The target is an Actinomycetes protein, or possibly one domain of it, annotated as "polyketide cyclase / dehydrase and lipid transport".

Target sequence: MSQVSCKLVTNADDTPAVLLPVATERVDPWENSDDEGRFRYFLGTPRGEAATVRLAGFQRADGTLYDLALSVDAQEPLDAAAAEQLIEDLGTALEELRRLSR

Starting design, a 79-residue minibinder: MHILNVTMAAPAGVEVPDMEVDGITIRKDEDGYIVVEAESDRSPREVLDRAFDALVRENRGAAARHHLAHRFRKAKAAV

Predicted starting complex, target first:
């Protein structure tokens, strides 16, 4: 029999003074973990209507970013026009993702 | 046989209802932390994978999935 009991990722007591990399819809409080130190999640403002694209990721206390991703959500099937709009919105979001990944 | 008790900060905007799936208990404690508990022949990593799947079913958006995946990746690395 083996037993694992542990408490991971906890809320941080202090707030590092770093700027968010983009306009955001939601930003989580700073958190702390043994492997990453201080970090916070950010969720960028959406692009699109029928299908929305959001840039998201994690920011460390020194301002560096990691685990950046594009999140795409659609509630309904897309027609051709909506799909073309999504392609355009993805292109714009991808350029931003590439800029932040440098 | 493994006994697992893992506690982690809940991502903001993520729903964590009380639930039991495959002998795994998932709940939010009084401090707002996700608690995953199990006594199982499955390894701790397999238990966490199943808990992740259950939480994703309750949180269908891509952003919630991204955030939960990051959280559970840290949990799996620790066990």
């Amino acid at each position: 029999m083996s037993q694992v009991s542990c408490k991971l990722v906890t809320n941080a007591d202090d707030t590092p003074a770093v700027l968010l990399p983009v306009a955001t819809e939601r930003v989580d409080p700073w958190e702390n973990s043994d492997d990453e130190g201080r970090f916070r999640y950010f969720l960028g403002t959406p692009r699109g209507e029928a299908a929305t694209v959001r840039l998201a990721g994690f920011q460390r206390a020194d301002g560096t970013l990691y685990d950046l991703a594009l999140s795409v959500d659609a509630q309904e099937p897309l027609d051709a026009a909506a799909a073309e709009q999504l392609i355009e919105d993805l292109g714009t979001a991808l350029e931003e993702l590439r800029r932040l990944s440098r | 046989m493994h006994i697992l008790n893992v506690t982690m900060a809940a991502p903001a905007g993520v729903e964590v209802p009380d639930m039991e799936v495959d002998g795994i208990t998932i709940r939010k404690d009084e401090d707002g932390y996700i608690v995953v508990e199990a006594e199982s022949d499955r390894s701790p990593r397999e238990v966490l994978d199943r808990a992740f799947d259950a939480l994703v079913r309750e949180n269908r958006g891509a952003a919630a999935r991204h955030h939960l995946a990051h959280r559970f990746r840290k949990a799996k690395a620790a066990v």

The site comprises the target's N-terminal segment, Met1 to Asn11, and a neighbouring surface made largely of strands. That surface carries the aromatic residues Phe39, Tyr41, Phe58 and Tyr66 and the acidic residues Asp28, Glu31, Asp35, Glu36 and Asp67. In the starting design, the binder's first strand pairs with the N-terminal segment, and its second helix lies across the neighbouring surface.

All structures and outcomes here are computed, and none rests on a binding measurement. Each variant carries a replacement in the binder and is compared with the incumbent, the best design up to that point.

## Variant 1: p.Met8Ala

The replacement p.Met8Ala is predicted to be a heavy loser for binding the target. In the incumbent, Met8 of the binder's first strand rests against target Leu8. With alanine, no reliable model of the complex emerges. Shortening the side chain to a methyl group probably removes hydrophobic packing that supports the paired strands. The starting design remains the incumbent.

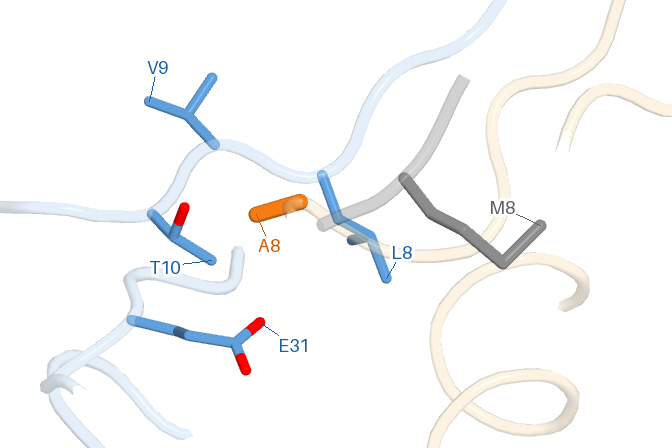
Binder p.Met8Ala near target Leu8, Val9, Thr10 and Glu31, with the old side chain gray, the new one orange and target residues blue. Only one of the repeated predictions is pictured each time, with dashes for its possible hydrogen bonds; only those that persist from model to model count as bonds in the text.

## Variant 2: p.Thr7Pro

The p.Thr7Pro mutant looks like a large step backward in predicted binding. Binder Thr7, in the first strand, forms backbone hydrogen bonds with target Cys6 and Leu8 and lies against Lys7. The proline variant cannot be placed on the target with confidence. Proline lacks an amide hydrogen and restricts the backbone, so it probably interrupts the strand pairing.

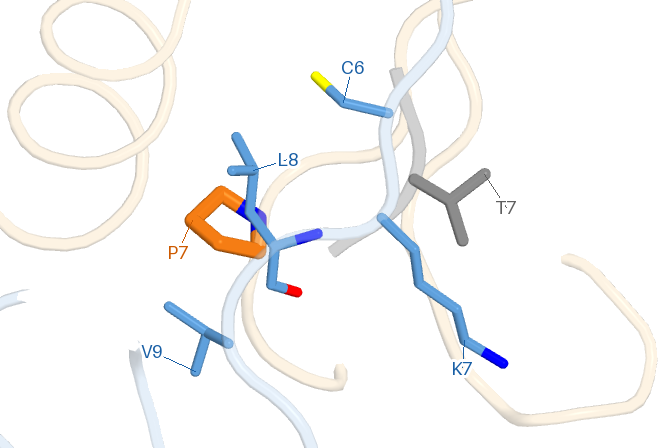
Binder p.Thr7Pro, laid onto the incumbent's pose, beside target Cys6, Lys7, Leu8 and Val9.

## Variant 3: p.Arg73Val

Against the target, the p.Arg73Val variant is predicted to perform worse than the incumbent. Arg73, in the binder's second helix, forms a salt bridge with target Asp67, whereas the short, uncharged valine makes no lasting target contact. Elsewhere, binder Ala9 gains backbone hydrogen bonding with target Leu8, binder His67 meets target Asp28, and binder Tyr33 shifts from target Lys7 to Val9. These adjustments apparently do not make up for the lost charge pair.

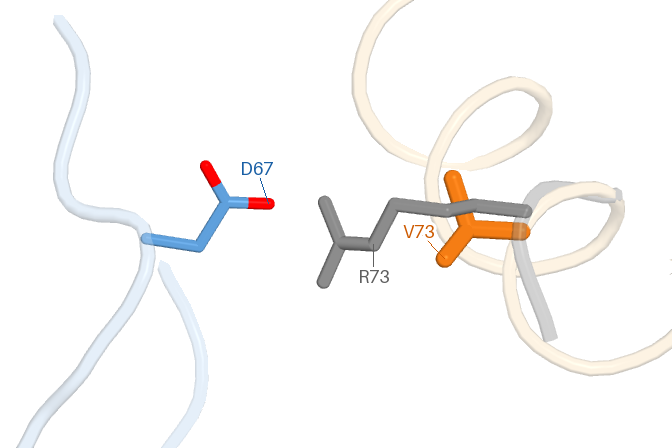
Binder p.Arg73Val opposite target Asp67.

## Variant 4: p.Lys74Asn

The replacement p.Lys74Asn comes out a heavy loser in the binding prediction. From the second helix, binder Lys74 lies along target Ser33 and Phe39 and forms a salt bridge with Asp35. The asparagine variant has no dependable binding geometry. Lysine offers both a long aliphatic stem and a terminal charge, and the short, neutral asparagine probably substitutes for neither.

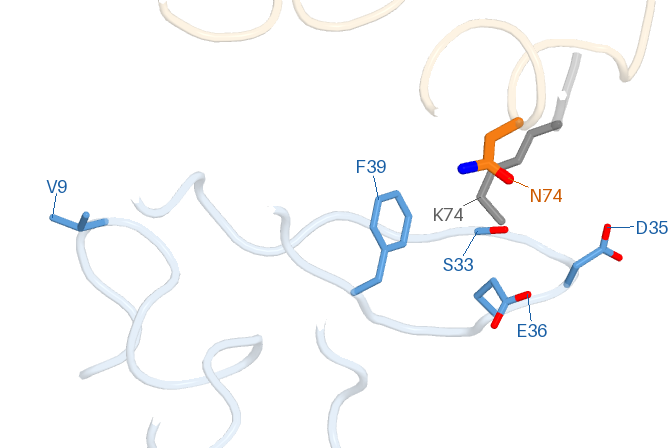
Binder p.Lys74Asn among target Val9, Ser33, Asp35, Glu36 and Phe39.

## Variant 5: p.Val6Trp

As modelled, the p.Val6Trp mutant looks like a major setback. Binder Val6 sits within the paired strand, in contact with target Cys6. With tryptophan, the position of the binder becomes uncertain. Valine is compact and well suited to strands, and the much larger indole ring may not fit without displacing the neighbouring backbone.

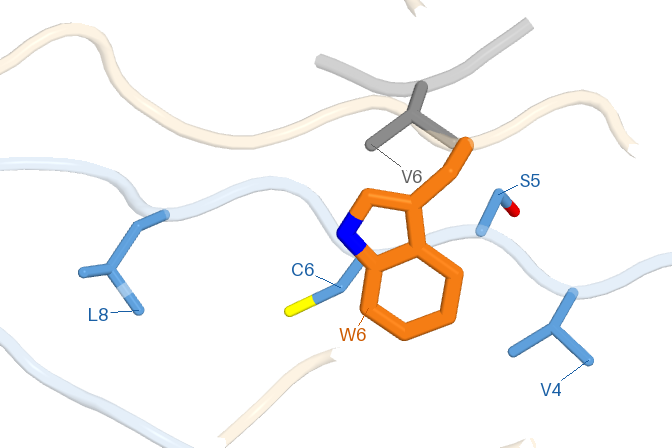
Binder p.Val6Trp alongside target Val4, Ser5, Cys6 and Leu8.

## Variant 6: p.Asn5Gln

The p.Asn5Gln variant falls below the incumbent in predicted binding. Binder Asn5, in the first strand, pairs through its backbone with target Val4 and Cys6 and contacts Ser5. Glutamine keeps the pairing with Cys6 and hydrogen-bonds to Ser5, but the backbone bond to Val4 is lost, as is the contact between binder Val79 and target Val4. The extra methylene may gain a polar contact at the expense of close strand pairing.

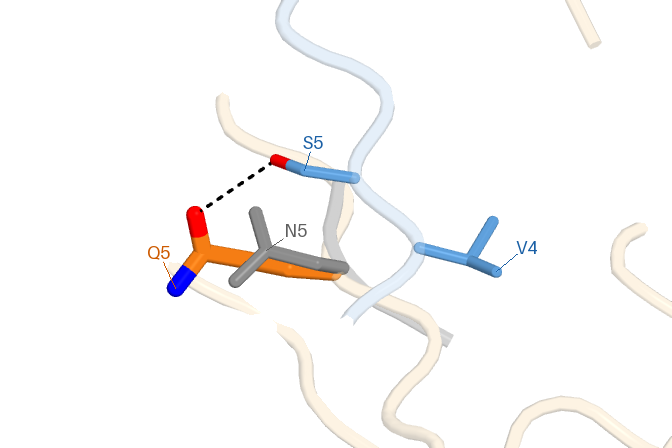
Binder p.Asn5Gln beside target Val4 and Ser5.

## Variant 7: p.Ala62Lys

For binding the target, p.Ala62Lys is a predicted loser by a wide margin. Ala62, in the binder's second helix, sits against target Ser71, and its backbone hydrogen-bonds to Asp73. The lysine variant yields no trustworthy complex. Although an acidic partner is nearby, the helix may approach the target too closely here to admit a long side chain.

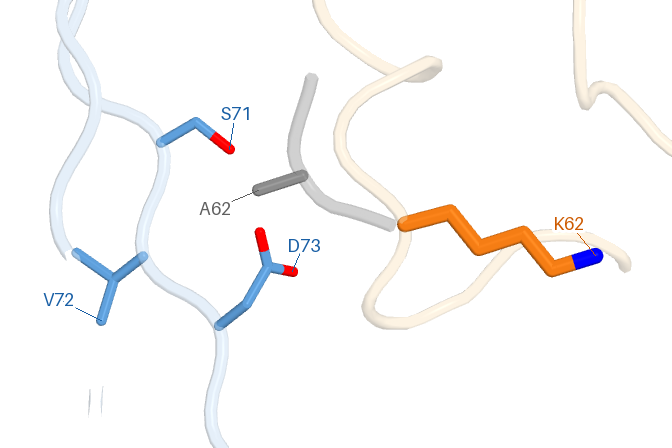
Binder p.Ala62Lys near target Ser71, Val72 and Asp73.

## Variant 8: p.Arg71Trp

In the prediction, the p.Arg71Trp mutant looks like a large step backward. Binder Arg71, in the second helix, contacts target Val9 and forms a salt bridge with Glu31. Tryptophan lies against Val9, Glu31 and Phe39, and binder His70 gains packing with target Tyr66, but the salt bridge is gone. The added packing seems a poor exchange for a positive charge opposite the glutamate.

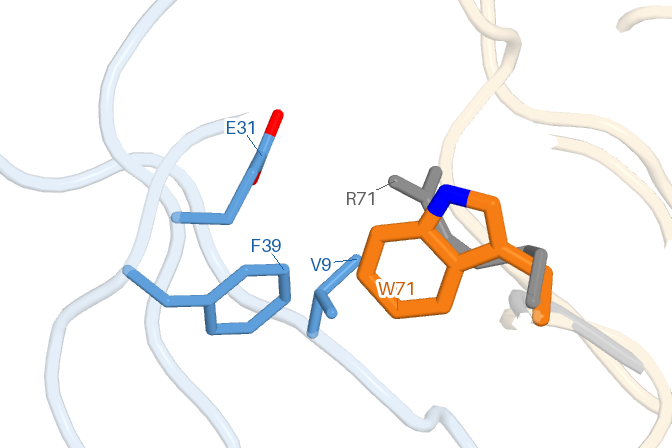
Binder p.Arg71Trp against target Val9, Glu31 and Phe39.

## Variant 9: p.His66Gln

Against the target, the p.His66Gln variant is expected to perform far worse than the incumbent. Binder His66, in the second helix, covers target Ala56 and Ala69 and hydrogen-bonds to the backbone of Asp67. No convincing placement is found for the glutamine variant. Glutamine can also form hydrogen bonds, which suggests that the flat, rigid shape of the imidazole ring matters here.

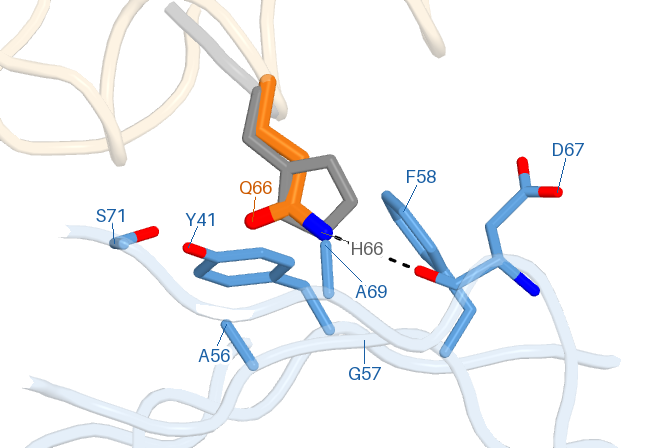
Binder p.His66Gln among target Tyr41, Ala56, Gly57, Phe58, Asp67, Ala69 and Ser71.

## Variant 10: p.Arg71Leu

The replacement p.Arg71Leu is a loser for predicted binding. Whereas the second-helix arginine contacts target Val9 and pairs with Glu31, leucine only grazes target Leu8 and Glu31. Binder Ala9 gains backbone bonding with target Leu8, binder His66 reaches target Phe58, and binder Tyr33 moves from target Lys7 to Val9. Both leucine and tryptophan forfeit the salt bridge, which points to charge as the missing property. The larger penalty for tryptophan may reflect its bulk.

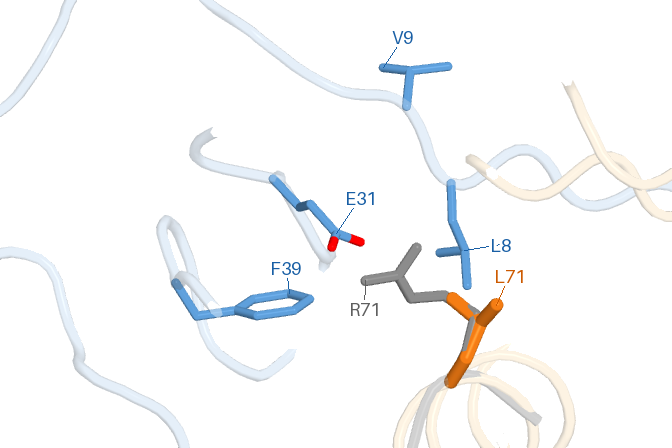
Binder p.Arg71Leu near target Leu8, Val9, Glu31 and Phe39.

## Variant 11: p.Leu4Gln

The p.Leu4Gln mutant looks much poorer in modelled binding. Leu4, in the binder's first strand, makes a hydrophobic contact with target Val4, which glutamine only brushes. Binder Val79 gains a contact with target Cys6. A polar amide is probably ill suited to this nonpolar spot beside the paired backbones.

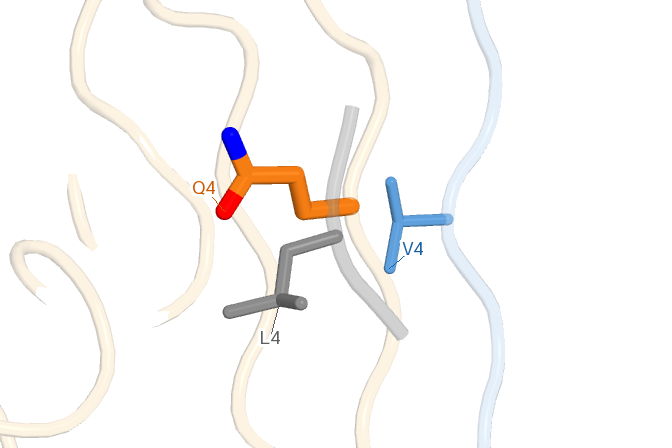
Binder p.Leu4Gln next to target Val4.

## Variant 12: p.Ala63Val

The p.Ala63Val variant is predicted to perform far below the incumbent. Binder Ala63, in the second helix, rests on target Leu43, and with valine the complex is no longer modelled with confidence. Even this modest enlargement may crowd a tight contact, and β-branched valine is also less favorable in a helix than alanine.

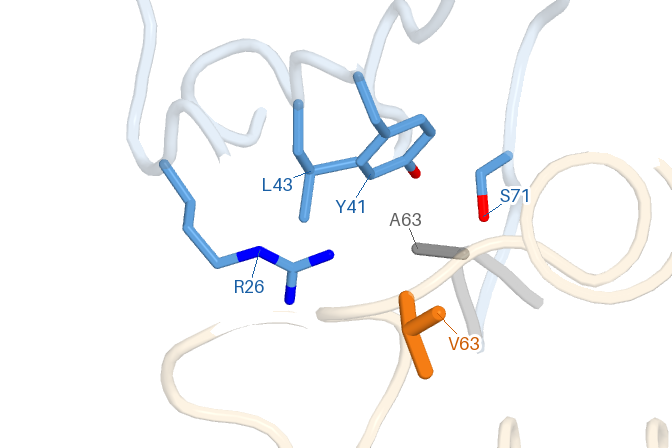
Binder p.Ala63Val near target Arg26, Tyr41, Leu43 and Ser71.

## Variant 13: p.Ala75Pro

The prediction makes p.Ala75Pro a heavy loser for binding the target. Binder Ala75 has only a glancing contact with target Leu8, yet the proline variant lacks a reliable bound arrangement. That contact hardly explains so large an effect. More likely, proline distorts the second helix next to binder Lys74. The starting design is still the incumbent.

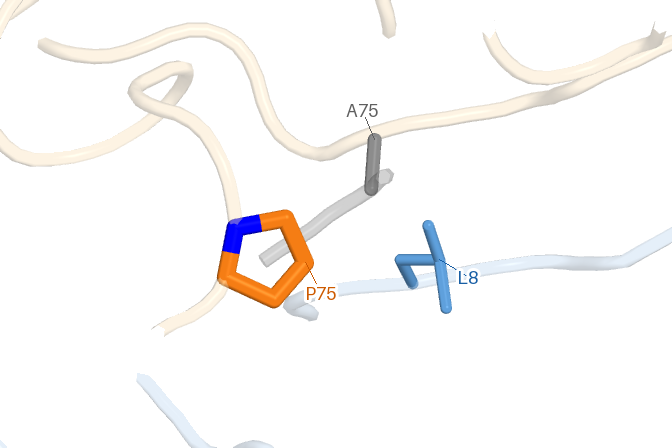
Binder p.Ala75Pro, laid onto the incumbent's pose, near target Leu8.

## Variant 14: p.Ala12Leu

The p.Ala12Leu mutant looks like an improvement in predicted binding. Ala12, in the loop after the binder's first strand, hydrogen-bonds through its backbone to target Arg26 and Asp28. Leucine gives up these bonds and lies against Asp28, while binder Lys74 gains a hydrogen bond to target Ser33 and a salt bridge with Glu36. The benefit may come from the larger side chain, from the added Lys74 contacts, or from both. This variant becomes the incumbent.

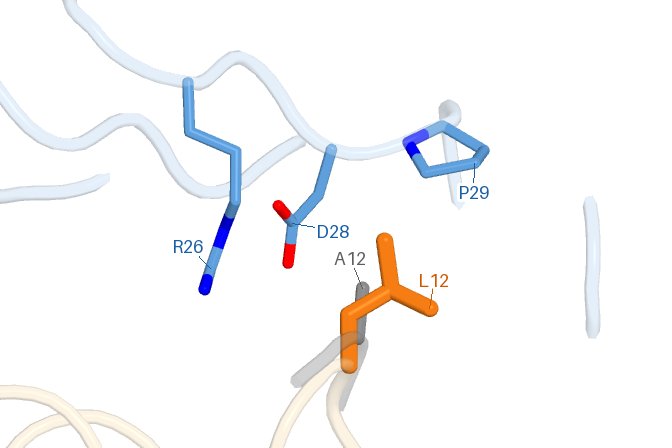
Binder p.Ala12Leu beside target Arg26, Asp28 and Pro29.

## Variant 15: p.His67Lys

Against the target, the p.His67Lys variant is predicted to perform far better than the incumbent. Binder His67, in the second helix, contacts target Tyr41 and Phe58. Lysine leaves Phe58, stays against Tyr41 and forms a salt bridge with Asp28. Binder Ala9 also gains contact with target Thr10, and binder Ala63 shifts from target Leu43 to Tyr41. Lysine probably succeeds because it brings a full positive charge to the aspartate while its stem preserves packing on the tyrosine. The new incumbent carries both Leu12 and Lys67.

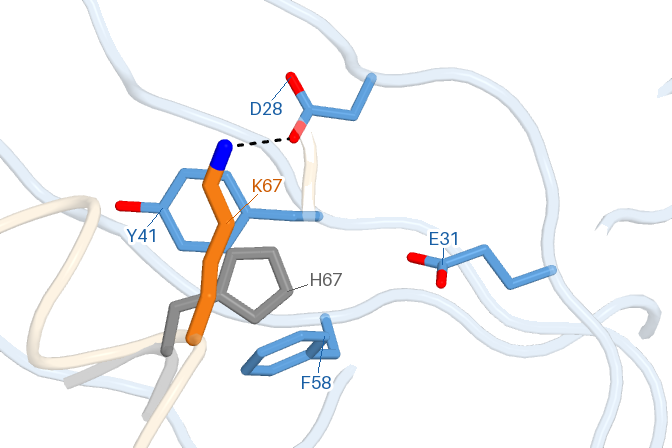
Binder p.His67Lys among target Asp28, Glu31, Tyr41 and Phe58.

## Variant 16: p.Ile3Gln

The replacement p.Ile3Gln is predicted to be about neutral for binding the target. At this first-strand position, isoleucine and glutamine alike contact target Met1 and Gln3 and form backbone hydrogen bonds with Ser2 and Val4. The position appears to contribute mainly through its backbone, which would explain its tolerance of a polar side chain. The incumbent keeps Ile3.

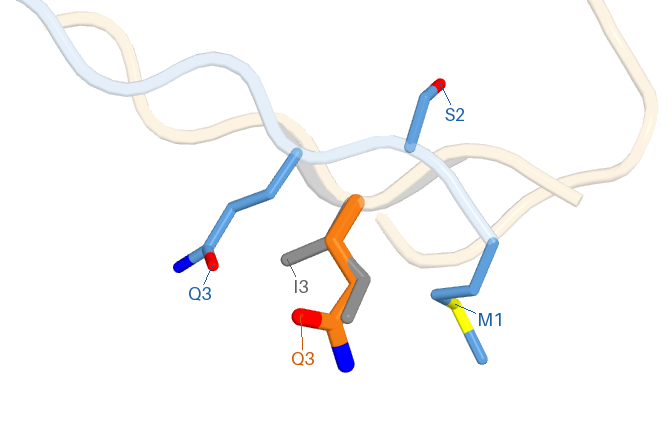
Binder p.Ile3Gln alongside target Met1, Ser2 and Gln3.

## Variant 17: p.Pro44Tyr

The p.Pro44Tyr mutant looks like a step backward in computed binding. Pro44, in the binder's first helix, makes only marginal contact with target Val4. Tyrosine engages Val4 more fully, but binder Met1 and His2 lose their hydrogen bonds to target Ser2, and binder Ile3 loses contact with target Met1. The ring may push apart the ends of the paired strands. The replacement is not retained.

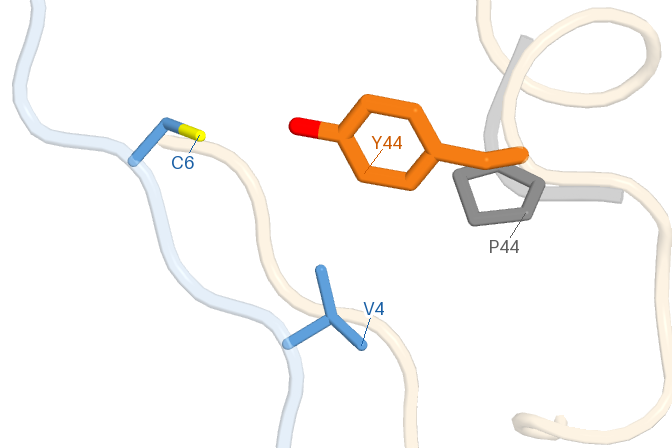
Binder p.Pro44Tyr near target Val4 and Cys6.

## Best design and the target's preferences

The best design carries p.Ala12Leu and p.His67Lys. It is predicted to bind far better than the starting design, and its interface is modelled with confidence.

Final sequence: MHILNVTMAAPLGVEVPDMEVDGITIRKDEDGYIVVEAESDRSPREVLDRAFDALVRENRGAAARHKLAHRFRKAKAAV

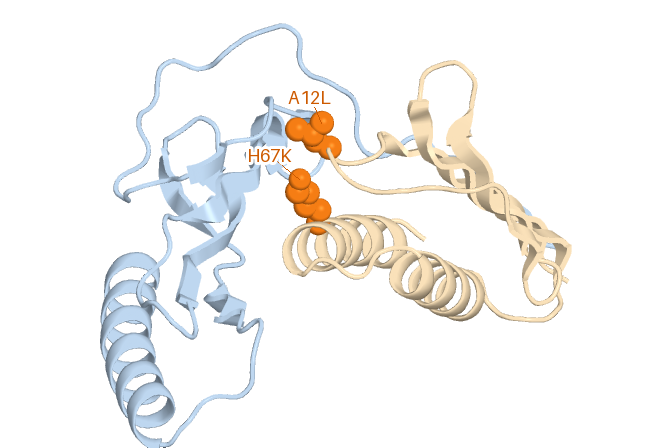
The whole final complex, with the target pale blue, the binder pale orange and the side chains that differ from the start as orange spheres.

The predictions favor an unbroken binder strand paired with the target's N-terminal segment, from Ser2 to Val9. Along this strand, they prefer hydrophobic Leu4 and Met8, compact Val6, and asparagine over glutamine at position 5. Binder position 3 accepts either isoleucine or glutamine, and the following loop does better with leucine than alanine at position 12.

On the binder's second helix, they favor long, positively charged side chains facing the target's acidic residues: Lys67 to Asp28, Arg71 to Glu31, Arg73 to Asp67, and Lys74 to Asp35 and Glu36. Histidine is preferred to glutamine at binder position 66, and small alanines suit positions 62 and 63. Binder His70, against target Phe39, Phe58 and Tyr66, and binder Tyr33, against target Lys7 and Thr10, also support the modelled interface, although neither is varied.

The predictions disfavor proline within the paired strand or second helix, added bulk at binder positions 6, 44, 62 and 63, and neutral replacements for the salt-bridging residues. Extra packing does not appear to pay when it costs a charge pair or hydrogen bonds between the strands.